Design review of an antibody Fv against a DUF302 domain protein

The target was a DUF302 domain-containing protein from an unclassified member of candidate division Zixibacteria, and the sequence used may be just one domain of it.

Target sequence: MQDLSYRLESTKSFDEISRLLEKTSPERGFRVLAIHDTKATLAEKGFQIEPLKIFEVCNAGFAFKALGKNVDVSLFMPCKIVVRAEKGKTVMTLARPLMISAMLPGFGLEELAGEVEKQLIGIMNEIK

Starting heavy and light variable domains: VH: QVQLLESGAVLARPGTSVKISCKASGFTFTSNANHWVKQRPGQGLEWIGGNVSTIRLVMYDPKFQGRVTITADTSTSTVFMELSSLRSEDTAVYYCARLGKVSMDYWGQGTLVTVSS VL: DIQMTQSPSSLSASVGDRVTITCKASQDINGILSWYQQKPEKAPKSLIYYAKKLADGVPSRFSGSGSGTDYTLTISSLQPEDFATYYCLQDFDFPPTFGGGTKVEIK

The site was mostly helical, centred on the target's F62 to V71 stretch and flanked by R28 and G29 in one region and E111, E115 and Q119 in another. Binder residues are marked heavy or light and numbered sequentially along each chain, not by an antibody scheme. Nothing was measured in a lab: all structures and outcomes were computed. Each variant was compared with the template, the best design up to that point, which was initially the starting Fv.

The first variant combined heavy N32D and heavy G100R. Both original residues made backbone hydrogen bonds, heavy N32 to target G68 and heavy G100 to target K69. If I had to sum up the pair's predicted effect, it would be much worse. No reliable pose emerged, and the template stayed. Backbone bonds need a close approach, which an added charge or a large side chain in place of glycine may have prevented.

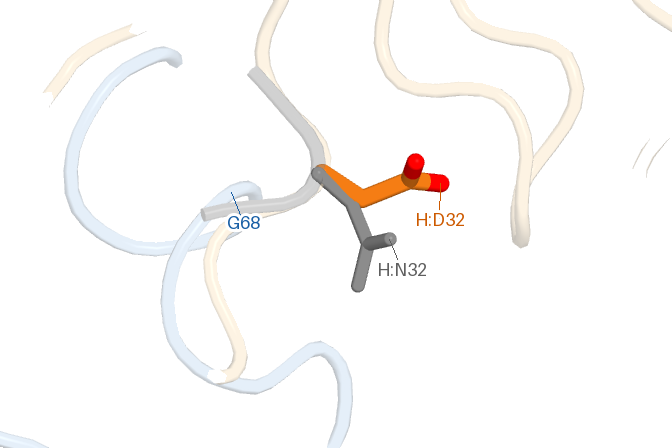
Heavy N32D is shown with target G68, with the old side chain in gray, the new one in orange and target residues in blue. Dashes in these pictures mark polar contacts in a single prediction; only those that persist from model to model count as bonds in the text.

Heavy F29Y came with heavy N34R. Heavy F29 had no consistent target contact, and heavy N34 only grazed target F64. For this variant, the interface was predicted to bind far worse, and the Fv could not be placed with confidence. The original contacts explained little, though position 34 usually faces into the heavy domain, where arginine could have disturbed the support for CDR-H1.

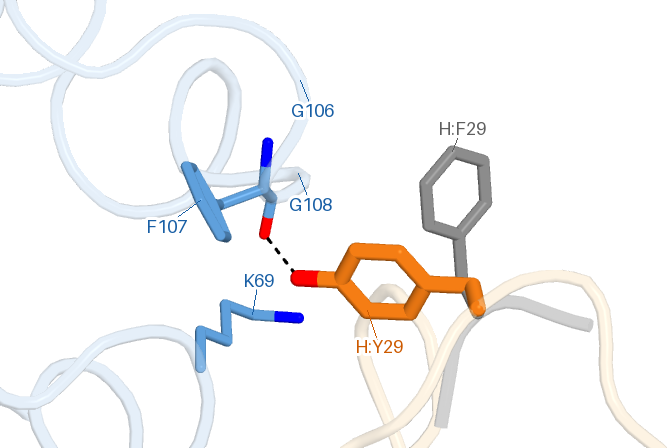
Heavy F29Y is shown with target K69, G106, F107 and G108.

Heavy V52T was paired with light F92T. Heavy V52 lay against target F64, L67 and G68, while light F92 rested on target R28 and G29 and hydrogen-bonded to N59 through its backbone. Per the model, the pair probably lowered affinity sharply. The binding geometry became uncertain. Each threonine put a hydroxyl where a nonpolar side chain had packed, so either could have been responsible.

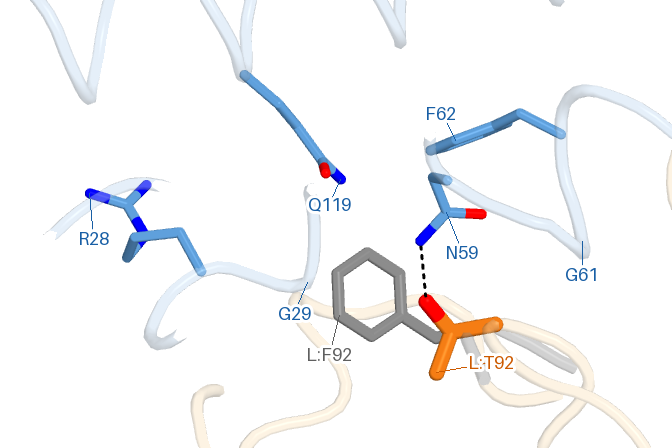
Light F92T is shown with target R28, G29, N59, G61, F62 and Q119.

Light F92Y added a hydroxyl to the ring that lay on target R28 and G29. This replacement was expected to weaken the complex. It gave no dependable pose and was dropped. Since the ring was otherwise intact, the likely difficulty was too little room, or no hydrogen-bond partner, at its tip.

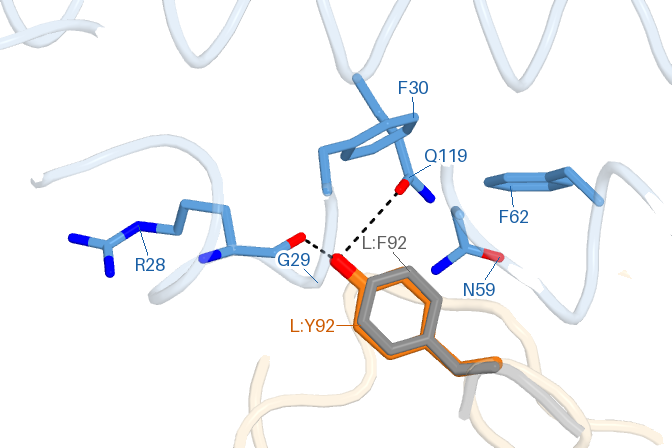
Light F92Y is shown with target R28, G29, F30, N59, F62 and Q119.

Heavy L99E replaced a CDR-H3 leucine that packed against target K65 and K69. In a word, the prediction was worse, and the docking was unresolved. Glutamate might seem a natural partner for lysines, but a lysine's charge sits at the end of a long hydrocarbon stem. The leucine probably covered those stems, where a carboxylate would shed water for little return.

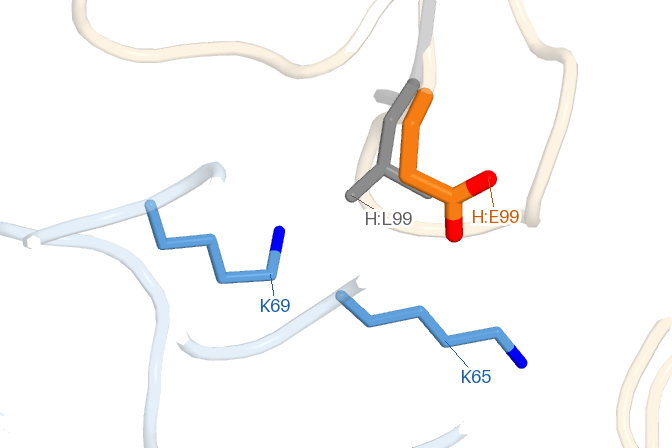
Heavy L99E is shown with target K65 and K69.

Light Y49R was tried with light D91E. Light Y49, a framework residue, packed against and hydrogen-bonded to target E111, and light D91 formed a salt bridge with target K65. The resulting interface was predicted to bind worse, with no trustworthy arrangement of the chains. Both new charges complemented their intended-looking neighbours on paper, which suggested that reach and shape mattered as well as charge.

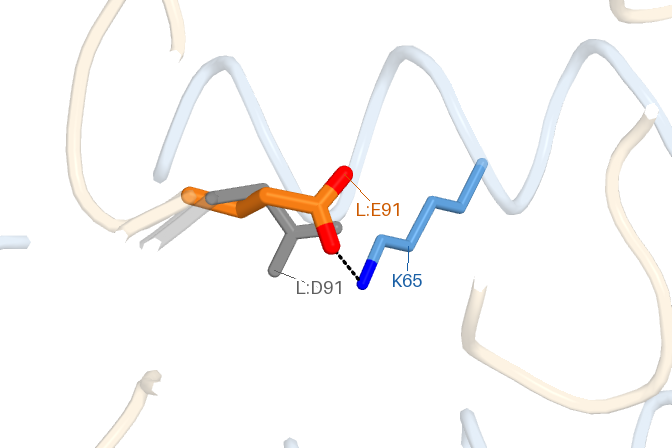
Light D91E is shown with target K65.

Heavy T54I and heavy L57F changed CDR-H2, where heavy T54 brushed target V71 and heavy L57 brushed target F64 and L67. According to the model, they probably cut affinity substantially. No firm pose remained. Larger hydrophobic groups may have crowded the helix or reshaped the loop, but such faint starting contacts could not settle the cause.

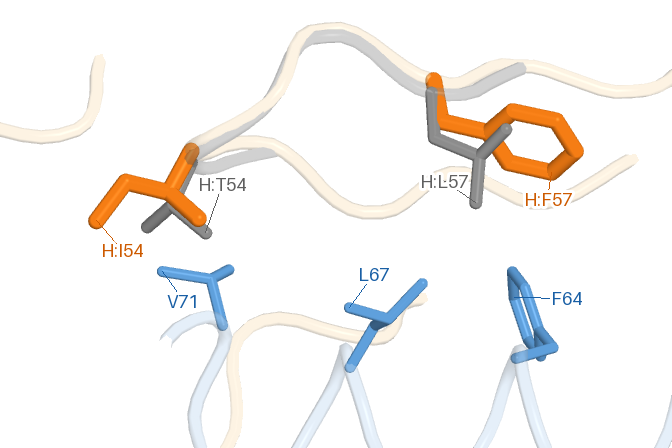
Heavy L57F and heavy T54I are shown with target F64, L67 and V71.

Light D91W replaced the aspartate paired with target K65. It was expected to weaken the complex greatly, and its placement on the target was unreliable. Tryptophan removed the counter-charge and added a bulky ring near the middle of the interface. Together with the earlier glutamate variant, this suggested that a short acid fitted best.

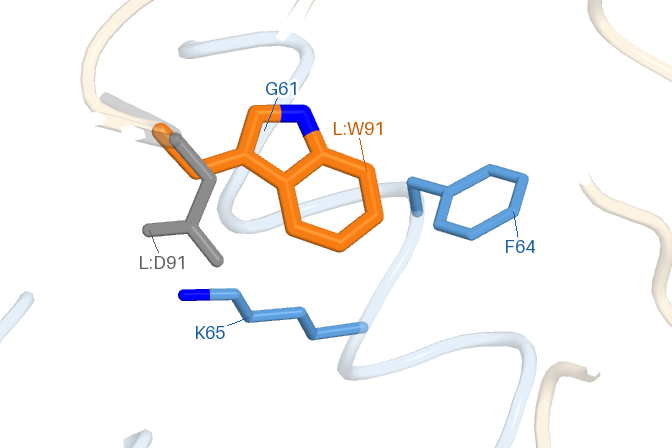
Light D91W is shown with target G61, F64 and K65.

Heavy L99I was combined with heavy G100L. Heavy L99 lay on target K65 and K69, and heavy G100 bonded to K69 through its backbone. The short verdict from the prediction was far worse, without a settled binding mode. Both variants that gave heavy 100 a side chain fared badly, consistent with a need for glycine, although neither changed it alone.

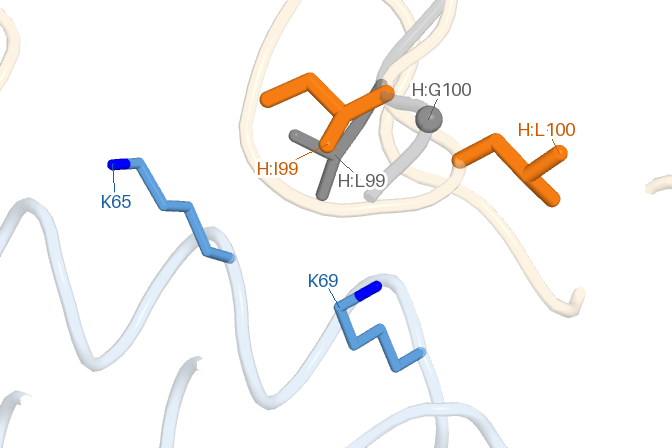
Heavy L99I and heavy G100L are shown with target K65 and K69.

Light K53I replaced a CDR-L2 lysine that formed a salt bridge with target E111. This variant was predicted to bind much worse, and the model found no convincing pose. Losing the bridge may have contributed, but so may putting a branched, greasy side chain at a polar position beside an acid.

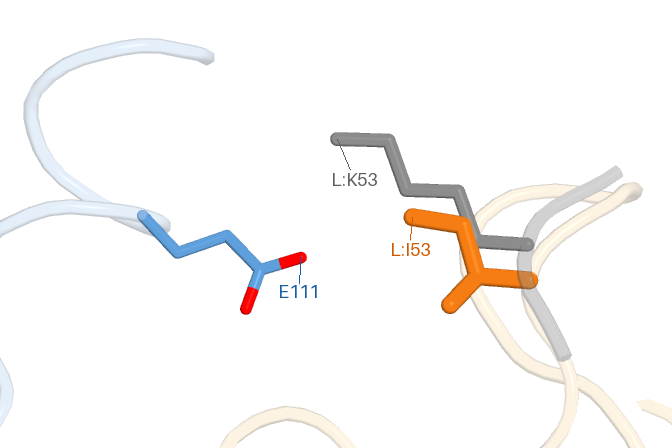
Light K53I is shown with target E111.

Heavy K101R accompanied light Y50H. Heavy K101 packed against target E111, formed a salt bridge with it and made a backbone hydrogen bond to K69, while light Y50 lay across target E111 and E115. Per the model, these replacements probably reduced affinity. The new contacts could not be read with confidence. Arginine's broader head or histidine's smaller, more polar ring may have fitted poorly. The starting design remained the template.

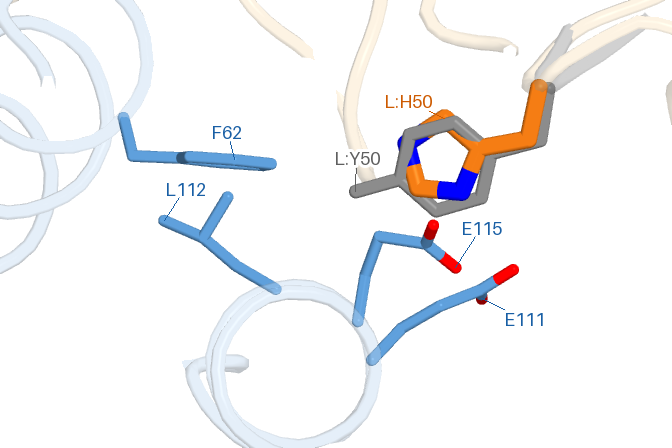
Light Y50H is shown with target F62, E111, L112 and E115.

Light F94V changed a CDR-L3 residue with no persistent target contact. It was expected to strengthen the complex, and it became the template. The valine packed against target A60, light D91 gained packing on K65, and light F92 gained packing on N59, although heavy V52 lost touch with L67. The smaller side chain probably let CDR-L3 settle closer to the target.

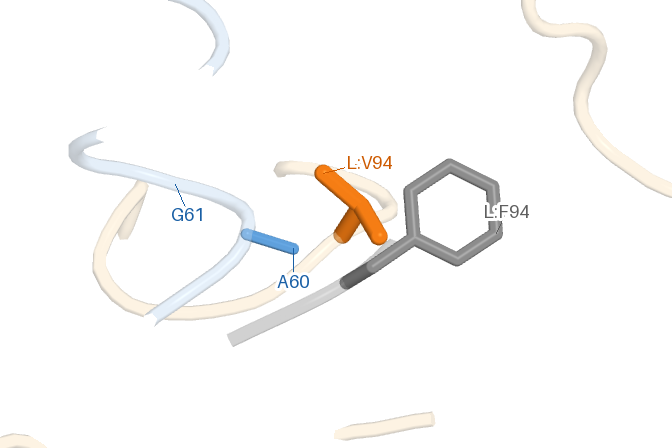
Light F94V is shown with target A60 and G61.

Heavy N34R was then combined with light N30D. Heavy N34 was marginally in contact with target F64, whereas light N30 hydrogen-bonded to the backbone of target R28 and both bonded to and packed against Q119. Summed up, the predicted result was much worse, with the pose in doubt. Aspartate lacks the hydrogen-bond donor of asparagine's side chain, which could have broken that network. However, heavy N34R had already appeared in a poor variant and might alone have accounted for the drop.

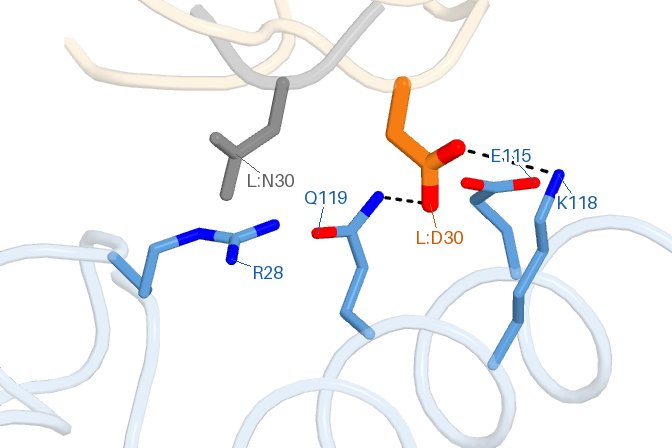
Light N30D is shown with target R28, E115, K118 and Q119.

Light F92I replaced a ring that, in this template, packed against target G29, N59 and F62, with a backbone hydrogen bond to N59. The interface was predicted to bind far worse, and no clear docking survived. Isoleucine preserved hydrophobicity but not flatness. With the tyrosine and threonine variants, this pointed to a spot shaped for a plain aromatic ring.

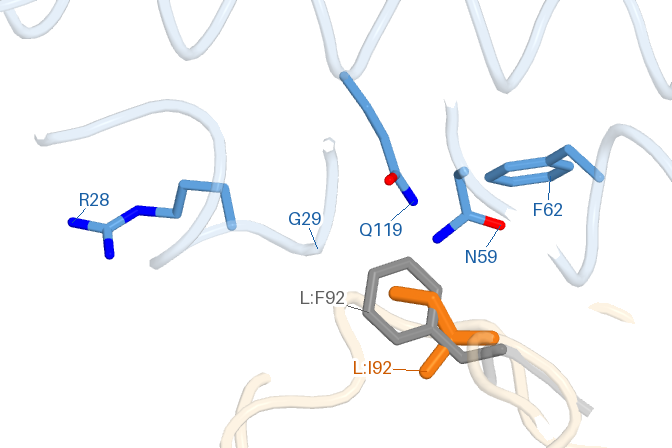
Light F92I is shown with target R28, G29, N59, F62 and Q119.

Heavy V52I lengthened a side chain that now touched target F64 and G68. The model indicated that it probably raised affinity, and it was carried forward with light F94V. Isoleucine kept those contacts and restored packing on target L67. One extra carbon apparently filled the gap while keeping the patch nonpolar, as the earlier threonine would not have done.

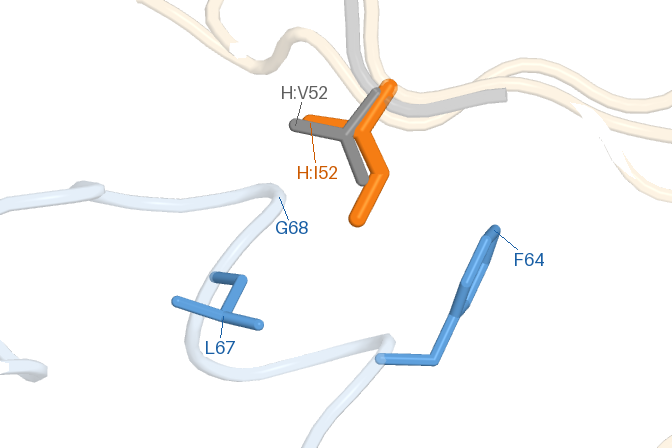
Heavy V52I is shown with target F64, L67 and G68.

Heavy R56G and light D28L replaced residues that had no regular contact with the target. The pair was expected to strengthen the complex, and both joined the template. The glycine still made no steady contact, the leucine just reached target E27, and light F92 gained a backbone-to-backbone hydrogen bond with target G61. Removing an acid near E27 may have eased repulsion, or glycine may have relaxed the CDR-H2 turn, but neither replacement was isolated.

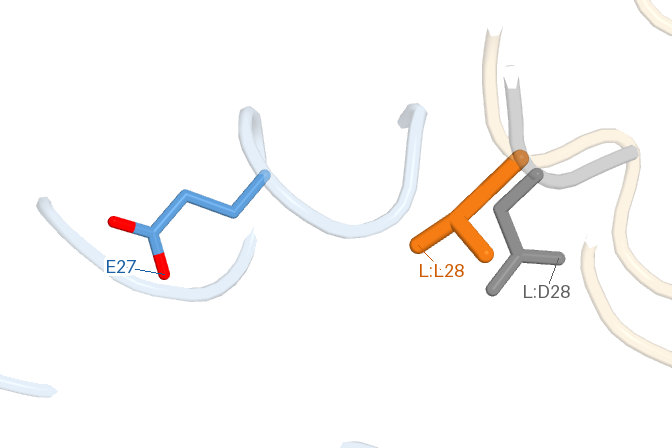
Light D28L is shown with target E27.

Heavy F29S was paired with light Y50F. By this point heavy F29 packed against target F107, and light Y50 against target E115. In a word, the prediction was better, and both were kept. The serine only skimmed target K69, the phenylalanine stayed on E115, and heavy L99 gained packing on G68. Meanwhile, heavy K101 and light K53 lost their salt bridges to target E111, and light D91 lost a backbone hydrogen bond to K65. The contacts did not readily explain the gain, though a closer seating of CDR-H3 was possible. The result also suggested that light K53I had suffered from more than a missing salt bridge.

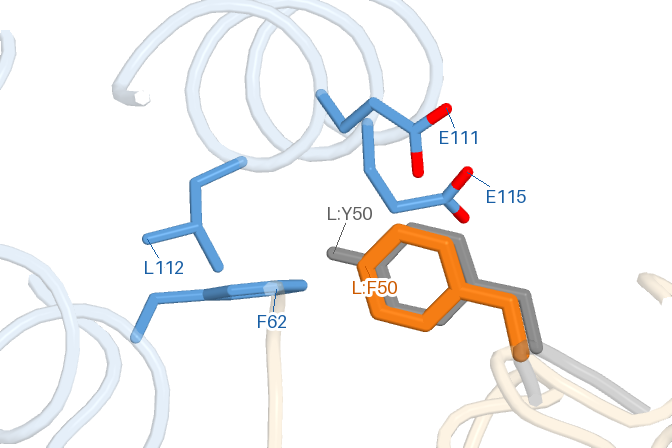
Light Y50F is shown with target F62, E111, L112 and E115.

That variant was the best overall, carrying heavy F29S, V52I and R56G with light D28L, Y50F and F94V. It had a confidently modelled interface and was predicted to bind far better than the starting design.

Final sequences: VH: QVQLLESGAVLARPGTSVKISCKASGFTSTSNANHWVKQRPGQGLEWIGGNISTIGLVMYDPKFQGRVTITADTSTSTVFMELSSLRSEDTAVYYCARLGKVSMDYWGQGTLVTVSS VL: DIQMTQSPSSLSASVGDRVTITCKASQLINGILSWYQQKPEKAPKSLIYFAKKLADGVPSRFSGSGSGTDYTLTISSLQPEDFATYYCLQDFDVPPTFGGGTKVEIK

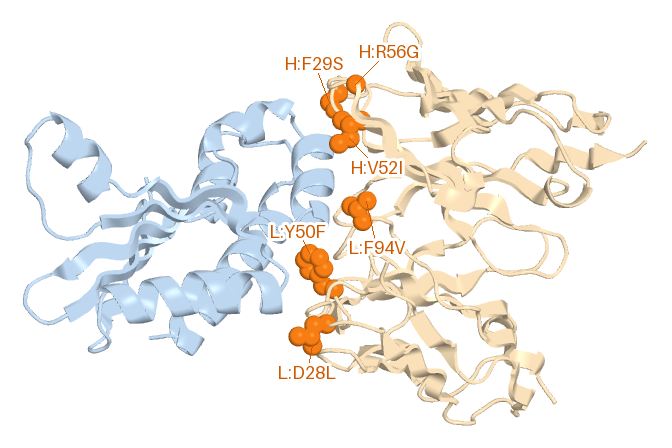
The whole final complex is shown with the target in pale blue, the binder in pale orange and side chains that differ from the start as orange spheres.

The predictions favored close, mostly nonpolar cover over target F64, L67, G68 and V71, supplied by heavy A33, H35, I52, I55, L57 and M59, with isoleucine preferred over valine at heavy 52. Around target K65 to K69, they favored leucine at heavy 99, a short acid at light 91, and preserved backbone hydrogen bonds from heavy N32, G100, K101 and V102. Light 92 was best served by phenylalanine against target G29, N59 and F62, and light 94 by a small hydrophobic side chain against A60. On the flanks, the favored design kept the amide of light N30 between target R28 and Q119, the rings of light Y49 and F50 on E111 and E115, and lysine at light 53, although salt bridges to E111 appeared dispensable.

The predictions argued against an acid at heavy 99, tryptophan at light 91, tyrosine or isoleucine at light 92, and isoleucine at light 53. Less certainly, because these changes came only in pairs, they also disfavored a large side chain at heavy 100, arginine at heavy 34 and extra bulk at heavy 54 and 57. Overall, they favored small adjustments of fit over new charges chosen simply to oppose those on the target.